The binder covers a surface of the target, a bacterial Mut7-C RNase domain-containing protein, made up of a short strand and the loops and helices around it. Aromatic, aliphatic and charged side chains all lie here.

Target sequence: MKKPKFVIDQMCGRLAKWLRLMGYDAAYFRKIEDVELVNIARRENRVILTRDTGLIKRSPIANGSVKVLLVDSEKLDKQLKQLVKYFNLKCNNDLKRCVECNSELEKISKSEAKDKVPLYVYETQKILSRCTSCGRHYWRGTHWENIRSKFEEICYK

Starting sequence of the 78-residue minibinder: MSEYEDFDYEELYRRIRRELRDYDLESSSGSSSEAEELLREVLRQDKPFFGMQIGNEVILFYLDEDDDLKPFRFRKRQ

Modelled complex:
Amino acid sequence: MKKPKFVIDQMCGRLAKWLRLMGYDAAYFRKIEDVELVNIARRENRVILTRDTGLIKRSPIANGSVKVLLVDSEKLDKQLKQLVKYFNLKCNNDLKRCVECNSELEKISKSEAKDKVPLYVYETQKILSRCTSCGRHYWRGTHWENIRSKFEEICYK
Amino acid sequence: MSEYEDFDYEELYRRIRRELRDYDLESSSGSSSEAEELLREVLRQDKPFFGMQIGNEVILFYLDEDDDLKPFRFRKRQ
Repeated sequence: MKKPKFVIDQMCGRLAKWLRLMGYDAAYFRKIEDVELVNIARRENRVILTRDTGLIKRSPIANGSVKVLLVDSEKLDKQLKQLVKYFNLKCNNDLKRCVECNSELEKISKSEAKDKVPLYVYETQKILSRCTSCGRHYWRGTHWENIRSKFEEICYK
Repeated sequence: MSEYEDFDYEELYRRIRRELRDYDLESSSGSSSEAEELLREVLRQDKPFFGMQIGNEVILFYLDEDDDLKPFRFRKRQ
């Protein structure tokens, strides 16, 4: 099964960040017209995630040429569970996608990270990453396992 | 020393504040003292799950009680 890509309307911004944290390509636009949202979804082969039932009436969605999933709940954990079940999403991704800009992260050496992260991070972290698109540097906290436990709850319960 | 054992959150807090003494912790709740107390508590529980930096901004992410990713934003004074 092909790994899905998403585009998410302004009402579901928290969902976009969590999907990126799970390693999925999730485009999100704070302000976008419905026509352009549909155009992006068609052009980039993305599934639209929305709570806006009015969007479903658009011709490309109504005739099936653009895929949409109506997100049933306002609760984030229920939204994630819906997507995991519907798309059979994997919940074992590491911090590999920029939460803010949606680009992929690359691991970098400690020498490349020098003076680019706080000193306590530089001194304590073995794995440092950088978004090559926006330049954000990332590191895992000391209890990253709590994020993995959250994903396991979503995926298997 | 294992980064998962013998964690001294008071030392980590002091190092963060010393290193970021030229940064302001942004408060969306309206009070900088409330934001500082929340940061201290989150660090005491060792709950920042990941962080990021770009330019003069450092962000530490944690999960709140509703499982939302919430930021602590530090911005360098200029």

All structures and binding effects here are computed rather than measured, and may be mistaken. Each round mutates the incumbent, the best binder so far, and its mutations carry forward only if it becomes the new incumbent.

Round 1. What does Glu19→Asn do in the binder's first helix?

Result: The modelled interaction gets weaker. Neither the starting design nor this variant can be placed reliably on the target, so contacts cannot explain why.

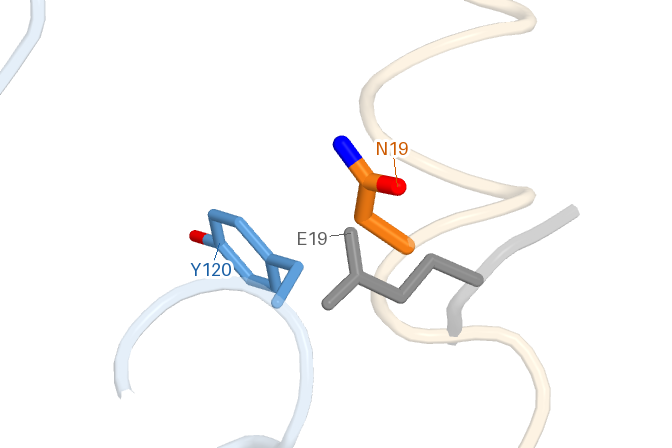
Glu19→Asn near target Tyr120, with the old binder laid onto the new pose, the old side chain gray, the new one orange and the target blue. These views use one predicted model apiece and draw its polar contacts as dashes; only those that persist from model to model count as bonds in the text.

Round 2. How does Phe50→Tyr fare in the binder's second strand?

Result: It is a poorer predicted binder. The ring gains a hydroxyl, but its position on the target remains uncertain.

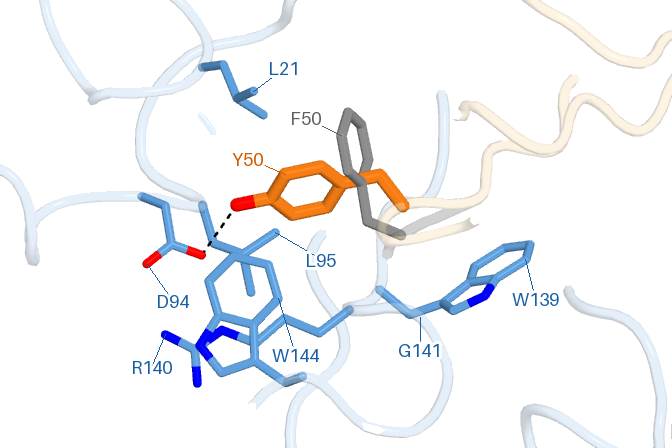
Phe50→Tyr near target Leu21, Trp139 and Trp144.

Round 3. What follows from Glu3→Asp + Tyr4→Phe in the binder's opening loop?

Result: Predicted binding is about unchanged. Both mutations are conservative, and no dependable pose emerges.

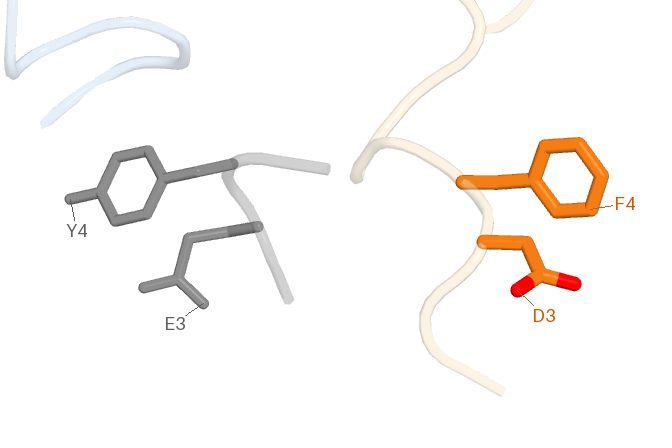
Glu3→Asp + Tyr4→Phe, with the old binder laid onto the new pose and no target residue close enough to draw.

Round 4. What about Phe50→His?

Result: The modelled interaction weakens. The new ring is smaller and more polar, but there are no trustworthy contacts to interpret.

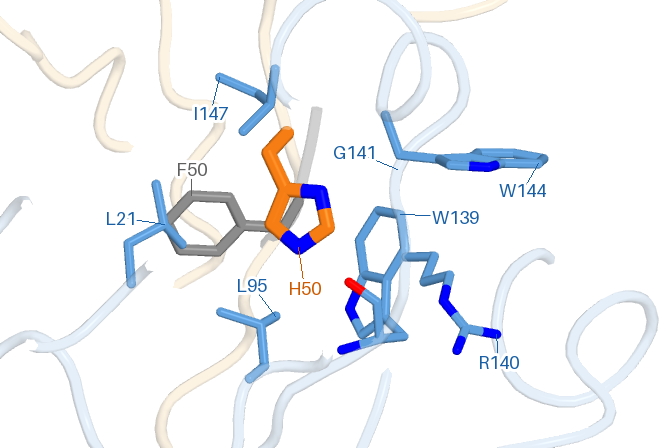
Phe50→His near target Leu21, Trp144 and Ile147.

Round 5. What does Met52→Lys do further along that strand?

Result: Predicted binding weakens. A positive charge replaces a nonpolar side chain, and the binder's placement is still unresolved.

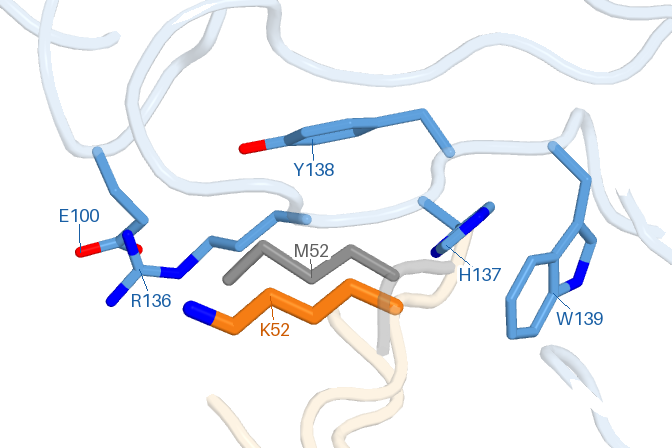
Met52→Lys near target Glu100, Arg136 and Tyr138.

Round 6. How does Tyr4→Leu + Met52→Phe compare?

Result: This is a far better predicted binder and becomes the incumbent. A well-defined pose appears, with binder Phe52 against target Glu100, Arg136 and Tyr138, where a flat ring can meet both another ring and the carbon stems of charged residues. Binder Leu4 makes no consistent contact, so Phe52 is the likelier cause, although neither mutation is tested alone.

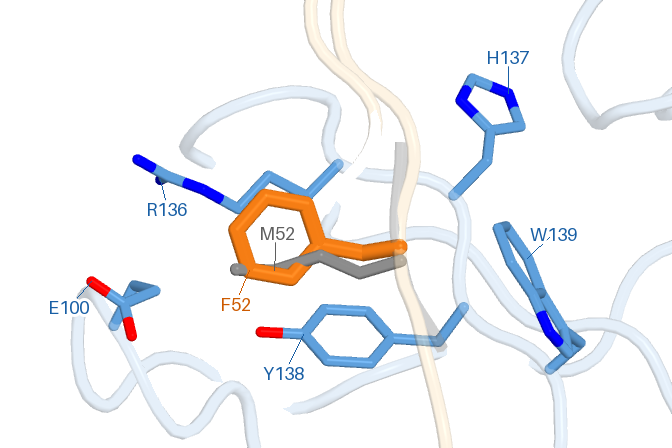
Met52→Phe near target Glu100, Arg136 and Tyr138.

Round 7. What happens with Pro48→Leu, in the loop before the second strand?

Result: The modelled interaction gets stronger, and the mutation is kept. Proline rests against target Trp144, Asn146 and Ile147, whereas leucine forms a main-chain hydrogen bond with target His143. Binder Phe49 now reaches target Trp144 and Ile147, although binder Arg15 loses its salt bridge to target Glu123. Removing proline frees the backbone and supplies an amide hydrogen, which may help the chains pair.

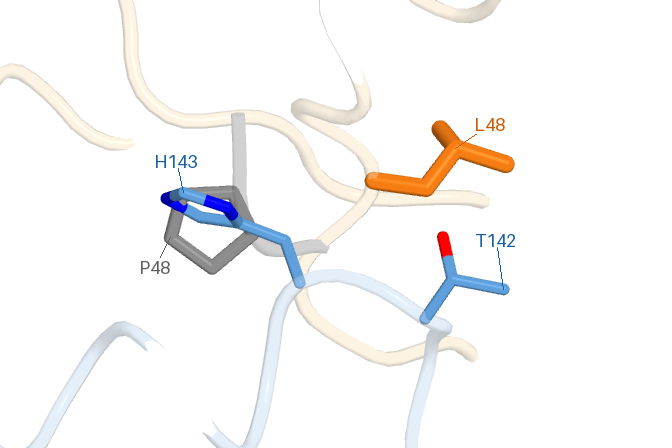
Pro48→Leu near target Thr142 and His143, with the old binder laid onto the new pose.

Round 8. What is the effect of Glu19→Leu?

Result: Predicted binding becomes much weaker. Glutamate lies against target Leu119 and Tyr120, while leucine keeps only Tyr120. Binder Phe50 gains contact with target Ile147. Position 19 may prefer a polar group, though the contacts hardly explain so large a drop.

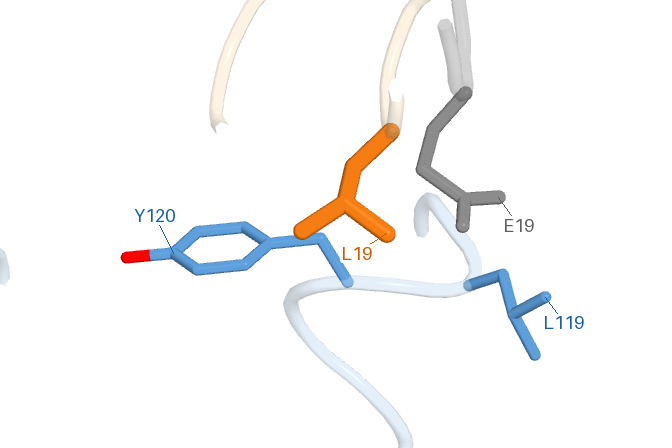
Glu19→Leu near target Leu119 and Tyr120.

Round 9. How does Glu19→Gln + Phe49→His + Phe50→Met fare?

Result: It is a far poorer predicted binder. Gln19 hydrogen-bonds to the backbone of target Tyr120 but loses Leu119. His49 gains a hydrogen bond to target His143 but leaves Trp18, Leu21 and Trp144. Met50 loses target Val99, and binder Val58 loses target Trp139. Lost packing may outweigh the new bonds, but no single mutation can be blamed.

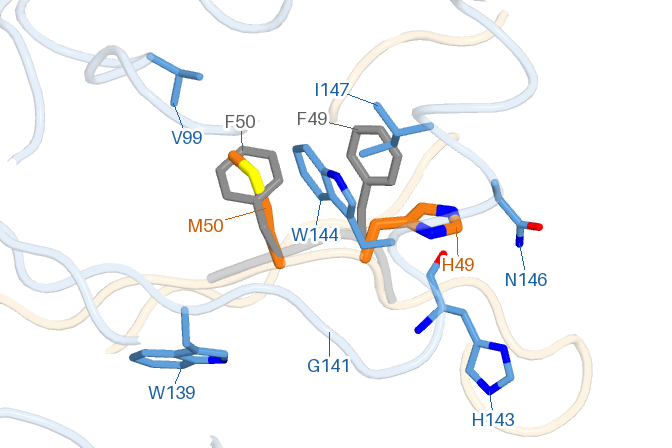
Phe49→His + Phe50→Met near target Val99, His143, Trp144 and Ile147.

Round 10. What does Arg15→Met do in the first helix?

Result: The modelled interaction gets weaker. Arginine only grazes target Tyr120 and Thr124, while methionine settles against Tyr120. These contacts do not explain the decline; losing the charge may matter.

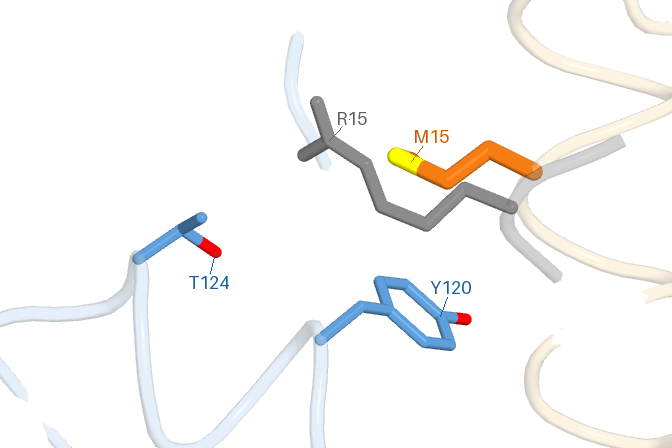
Arg15→Met near target Tyr120 and Thr124.

Round 11. What comes of Phe50→Thr + Phe52→Tyr?

Result: Predicted binding stays about level, and the incumbent stands. Thr50 gives up packing against target Leu21, Leu95, Val99, Tyr138 and Trp144 for a hydrogen bond to the Trp139 backbone. Tyr52 retains the ring's contacts and adds hydrogen bonds to target Glu100 and Arg136. Binder Arg15 and Glu19 also gain polar links to target Glu123 and Tyr120, respectively. Gains and losses may cancel.

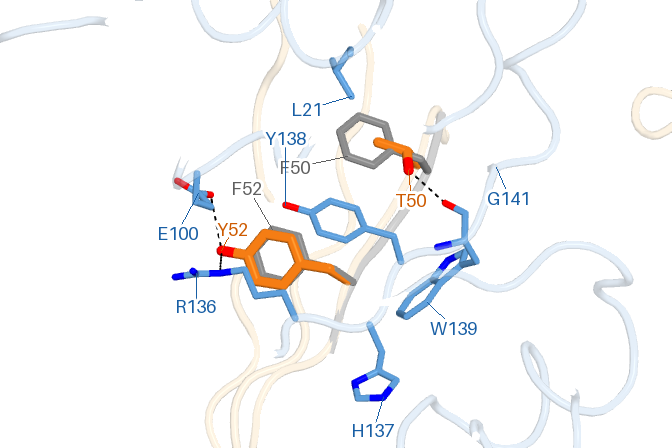
Phe50→Thr + Phe52→Tyr near target Leu21, Glu100, Arg136 and Trp139.

Round 12. And Phe50→Lys?

Result: The modelled interaction is far weaker. The binder no longer has a reliable pose, plausibly because a charge is costly to bury in the hydrophobic patch that holds phenylalanine.

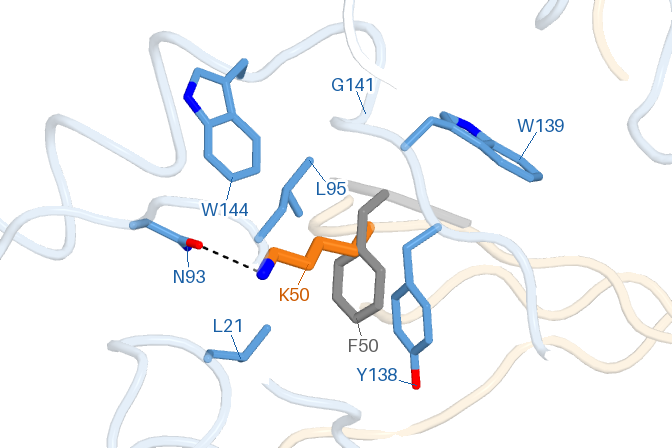
Phe50→Lys near target Leu21, Leu95, Tyr138 and Trp144.

Round 13. What does Phe49→Val do next door?

Result: It gives a better predicted binder, the new incumbent. Valine keeps the main-chain bond to target Gly141 and the contact with Ile147, exchanging Trp18, Leu21 and Trp144 for His143. Binder Arg15 regains its salt bridge to target Glu123, and binder Glu19 hydrogen-bonds to the backbone of target Tyr120. A compact, strand-favoring residue may let the whole binder seat better.

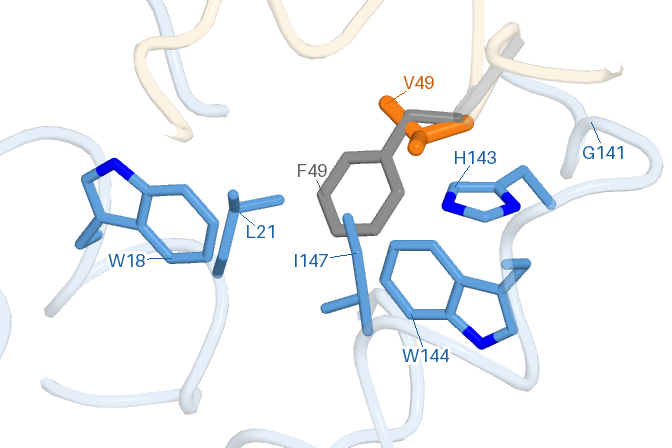
Phe49→Val near target Gly141, His143, Trp144 and Ile147.

Round 14. How does Asp68→Glu fare in the fourth strand?

Result: The modelled interaction is essentially unchanged, so the incumbent stays. Either acid forms a salt bridge with target Arg14, and glutamate's added packing there brings no clear benefit.

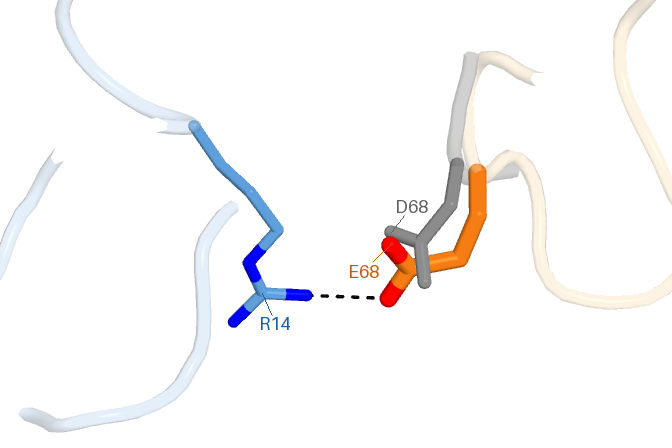
Asp68→Glu near target Arg14.

Round 15. What follows from Phe52→Ile + Gln53→Val in the second strand?

Result: Predicted binding weakens sharply. Ile52 keeps target Arg136 and Tyr138 but loses Glu100. Val53 preserves the main-chain bond to target His137 while trading Lys116 for Pro118. Binder Val58 also loses target Pro118 and Trp139. The shorter, branched side chains may fit this surface poorly, but their effects cannot be separated.

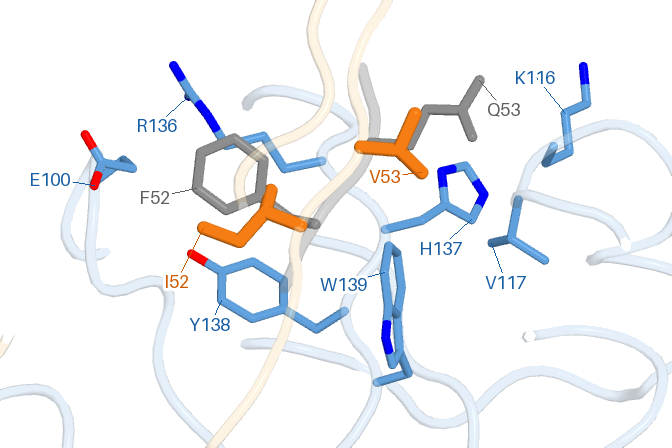
Phe52→Ile + Gln53→Val near target Glu100, Lys116, Arg136 and Trp139.

Round 16. What about Arg15→Lys + Val49→Tyr + Leu69→Ile?

Result: This is a poorer predicted binder. Lys15 lacks the salt bridge to target Glu123 and only brushes Tyr120. Tyr49 keeps the bond to target Gly141 but trades His143 for Asn146. Ile69, in the fourth strand, adds target Lys17 and Leu21 to its Trp18 contact. The lost bridge or the bulk at 49 may outweigh the added contacts.

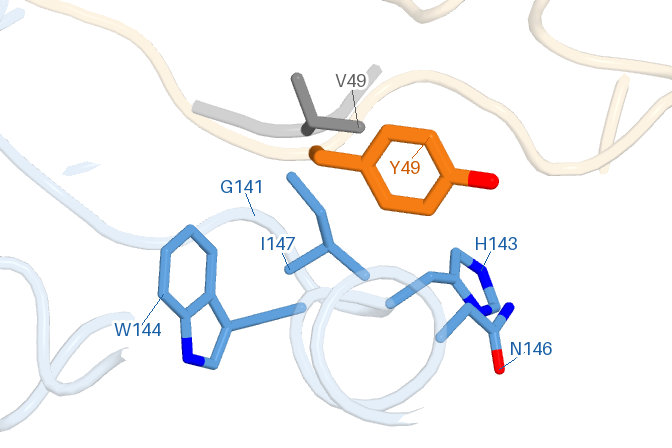
Val49→Tyr near target Gly141, His143, Asn146 and Ile147.

Round 17. How does Glu19→Asp + Phe61→Tyr + Asp68→Glu compare?

Result: The modelled interaction strengthens, and all three mutations are kept. Asp19 preserves glutamate's contacts with target Leu119 and Tyr120. In the third strand, Phe61 scarcely reaches target Glu100, whereas Tyr61 hydrogen-bonds to target Lys17 and Glu100. Glu68 again pairs with target Arg14.

Elsewhere, binder Leu20 gains target Pro118, binder Asp46 and Leu48 gain target Thr142, and binder Gln53 loses target Val117. Since Asp68→Glu alone is neutral, the new hydroxyl is a plausible contributor, but so is the shorter acid at 19.

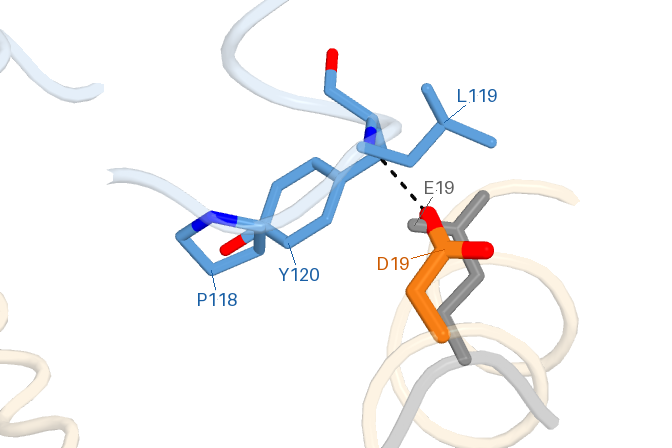
Glu19→Asp near target Pro118, Leu119 and Tyr120.

Round 18. What happens with Asp19→Val + Gly51→Trp?

Result: The variant is a much poorer predicted binder and cannot be placed reliably. In the incumbent, Asp19 hydrogen-bonds to the backbone of target Tyr120, and Gly51 in the second strand pairs with the backbone of target Trp139. Valine's side chain cannot make that hydrogen bond, and tryptophan may crowd the paired strands; either could be responsible.

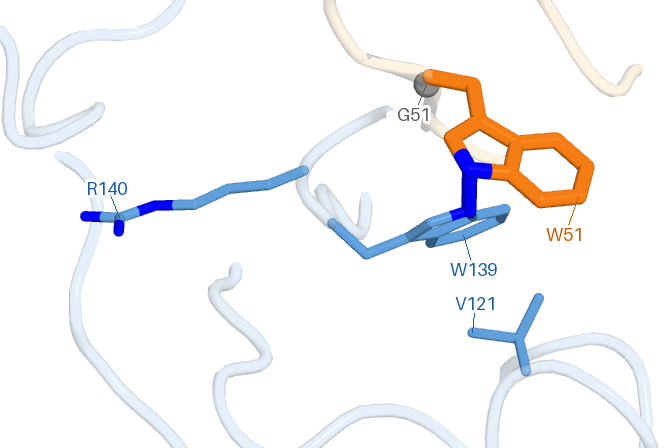
Gly51→Trp near target Val121, Trp139 and Arg140.

The best design overall comes from round 17 and is a far better predicted binder than the start. It carries Tyr4→Leu + Glu19→Asp + Pro48→Leu + Phe49→Val + Met52→Phe + Phe61→Tyr + Asp68→Glu.

Its sequence: MSELEDFDYEELYRRIRRDLRDYDLESSSGSSSEAEELLREVLRQDKLVFGFQIGNEVILYYLDEDDELKPFRFRKRQ

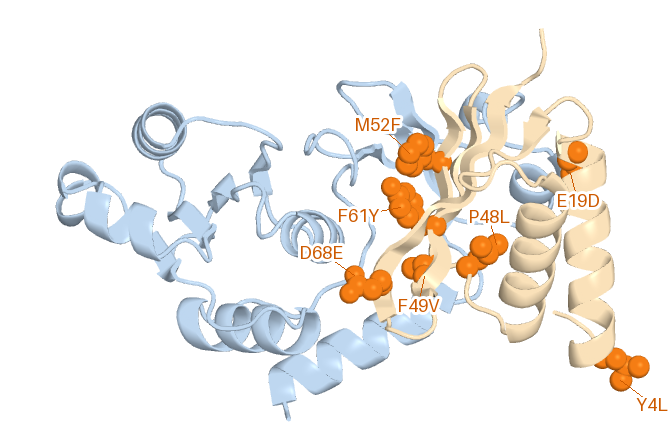
The whole final complex, with the target pale blue, the binder pale orange and side chains that differ from the start as orange spheres.

The predictions favor a binder whose residues 48 to 53 pair, backbone to backbone, with the target from His137 to His143. Along this binder segment they favor leucine over proline at 48, compact valine at 49 and an aromatic ring at 52, with glycine retained at 51 and glutamine at 53. Phenylalanine at 50 fills the patch formed by target Leu21, Val99, Tyr138 and Trp144, although threonine is tolerated alongside binder Tyr52.

Around this core, the favored binder has an acid at 19 beside target Leu119 and Tyr120, a tyrosine at 61 linking target Lys17 and Glu100, and either acid at 68 facing target Arg14. Nonpolar binder side chains cover target Tyr120 (from positions 12 and 16), Trp139 (58 and 60) and Trp18 (63 and 69).

The predictions argue against lysine at binder position 50 or 52, tyrosine or histidine at 50, leucine at 19 and methionine at 15. Tryptophan at 51 and short, branched residues at 52 and 53 also look risky, though they are tried only in combinations.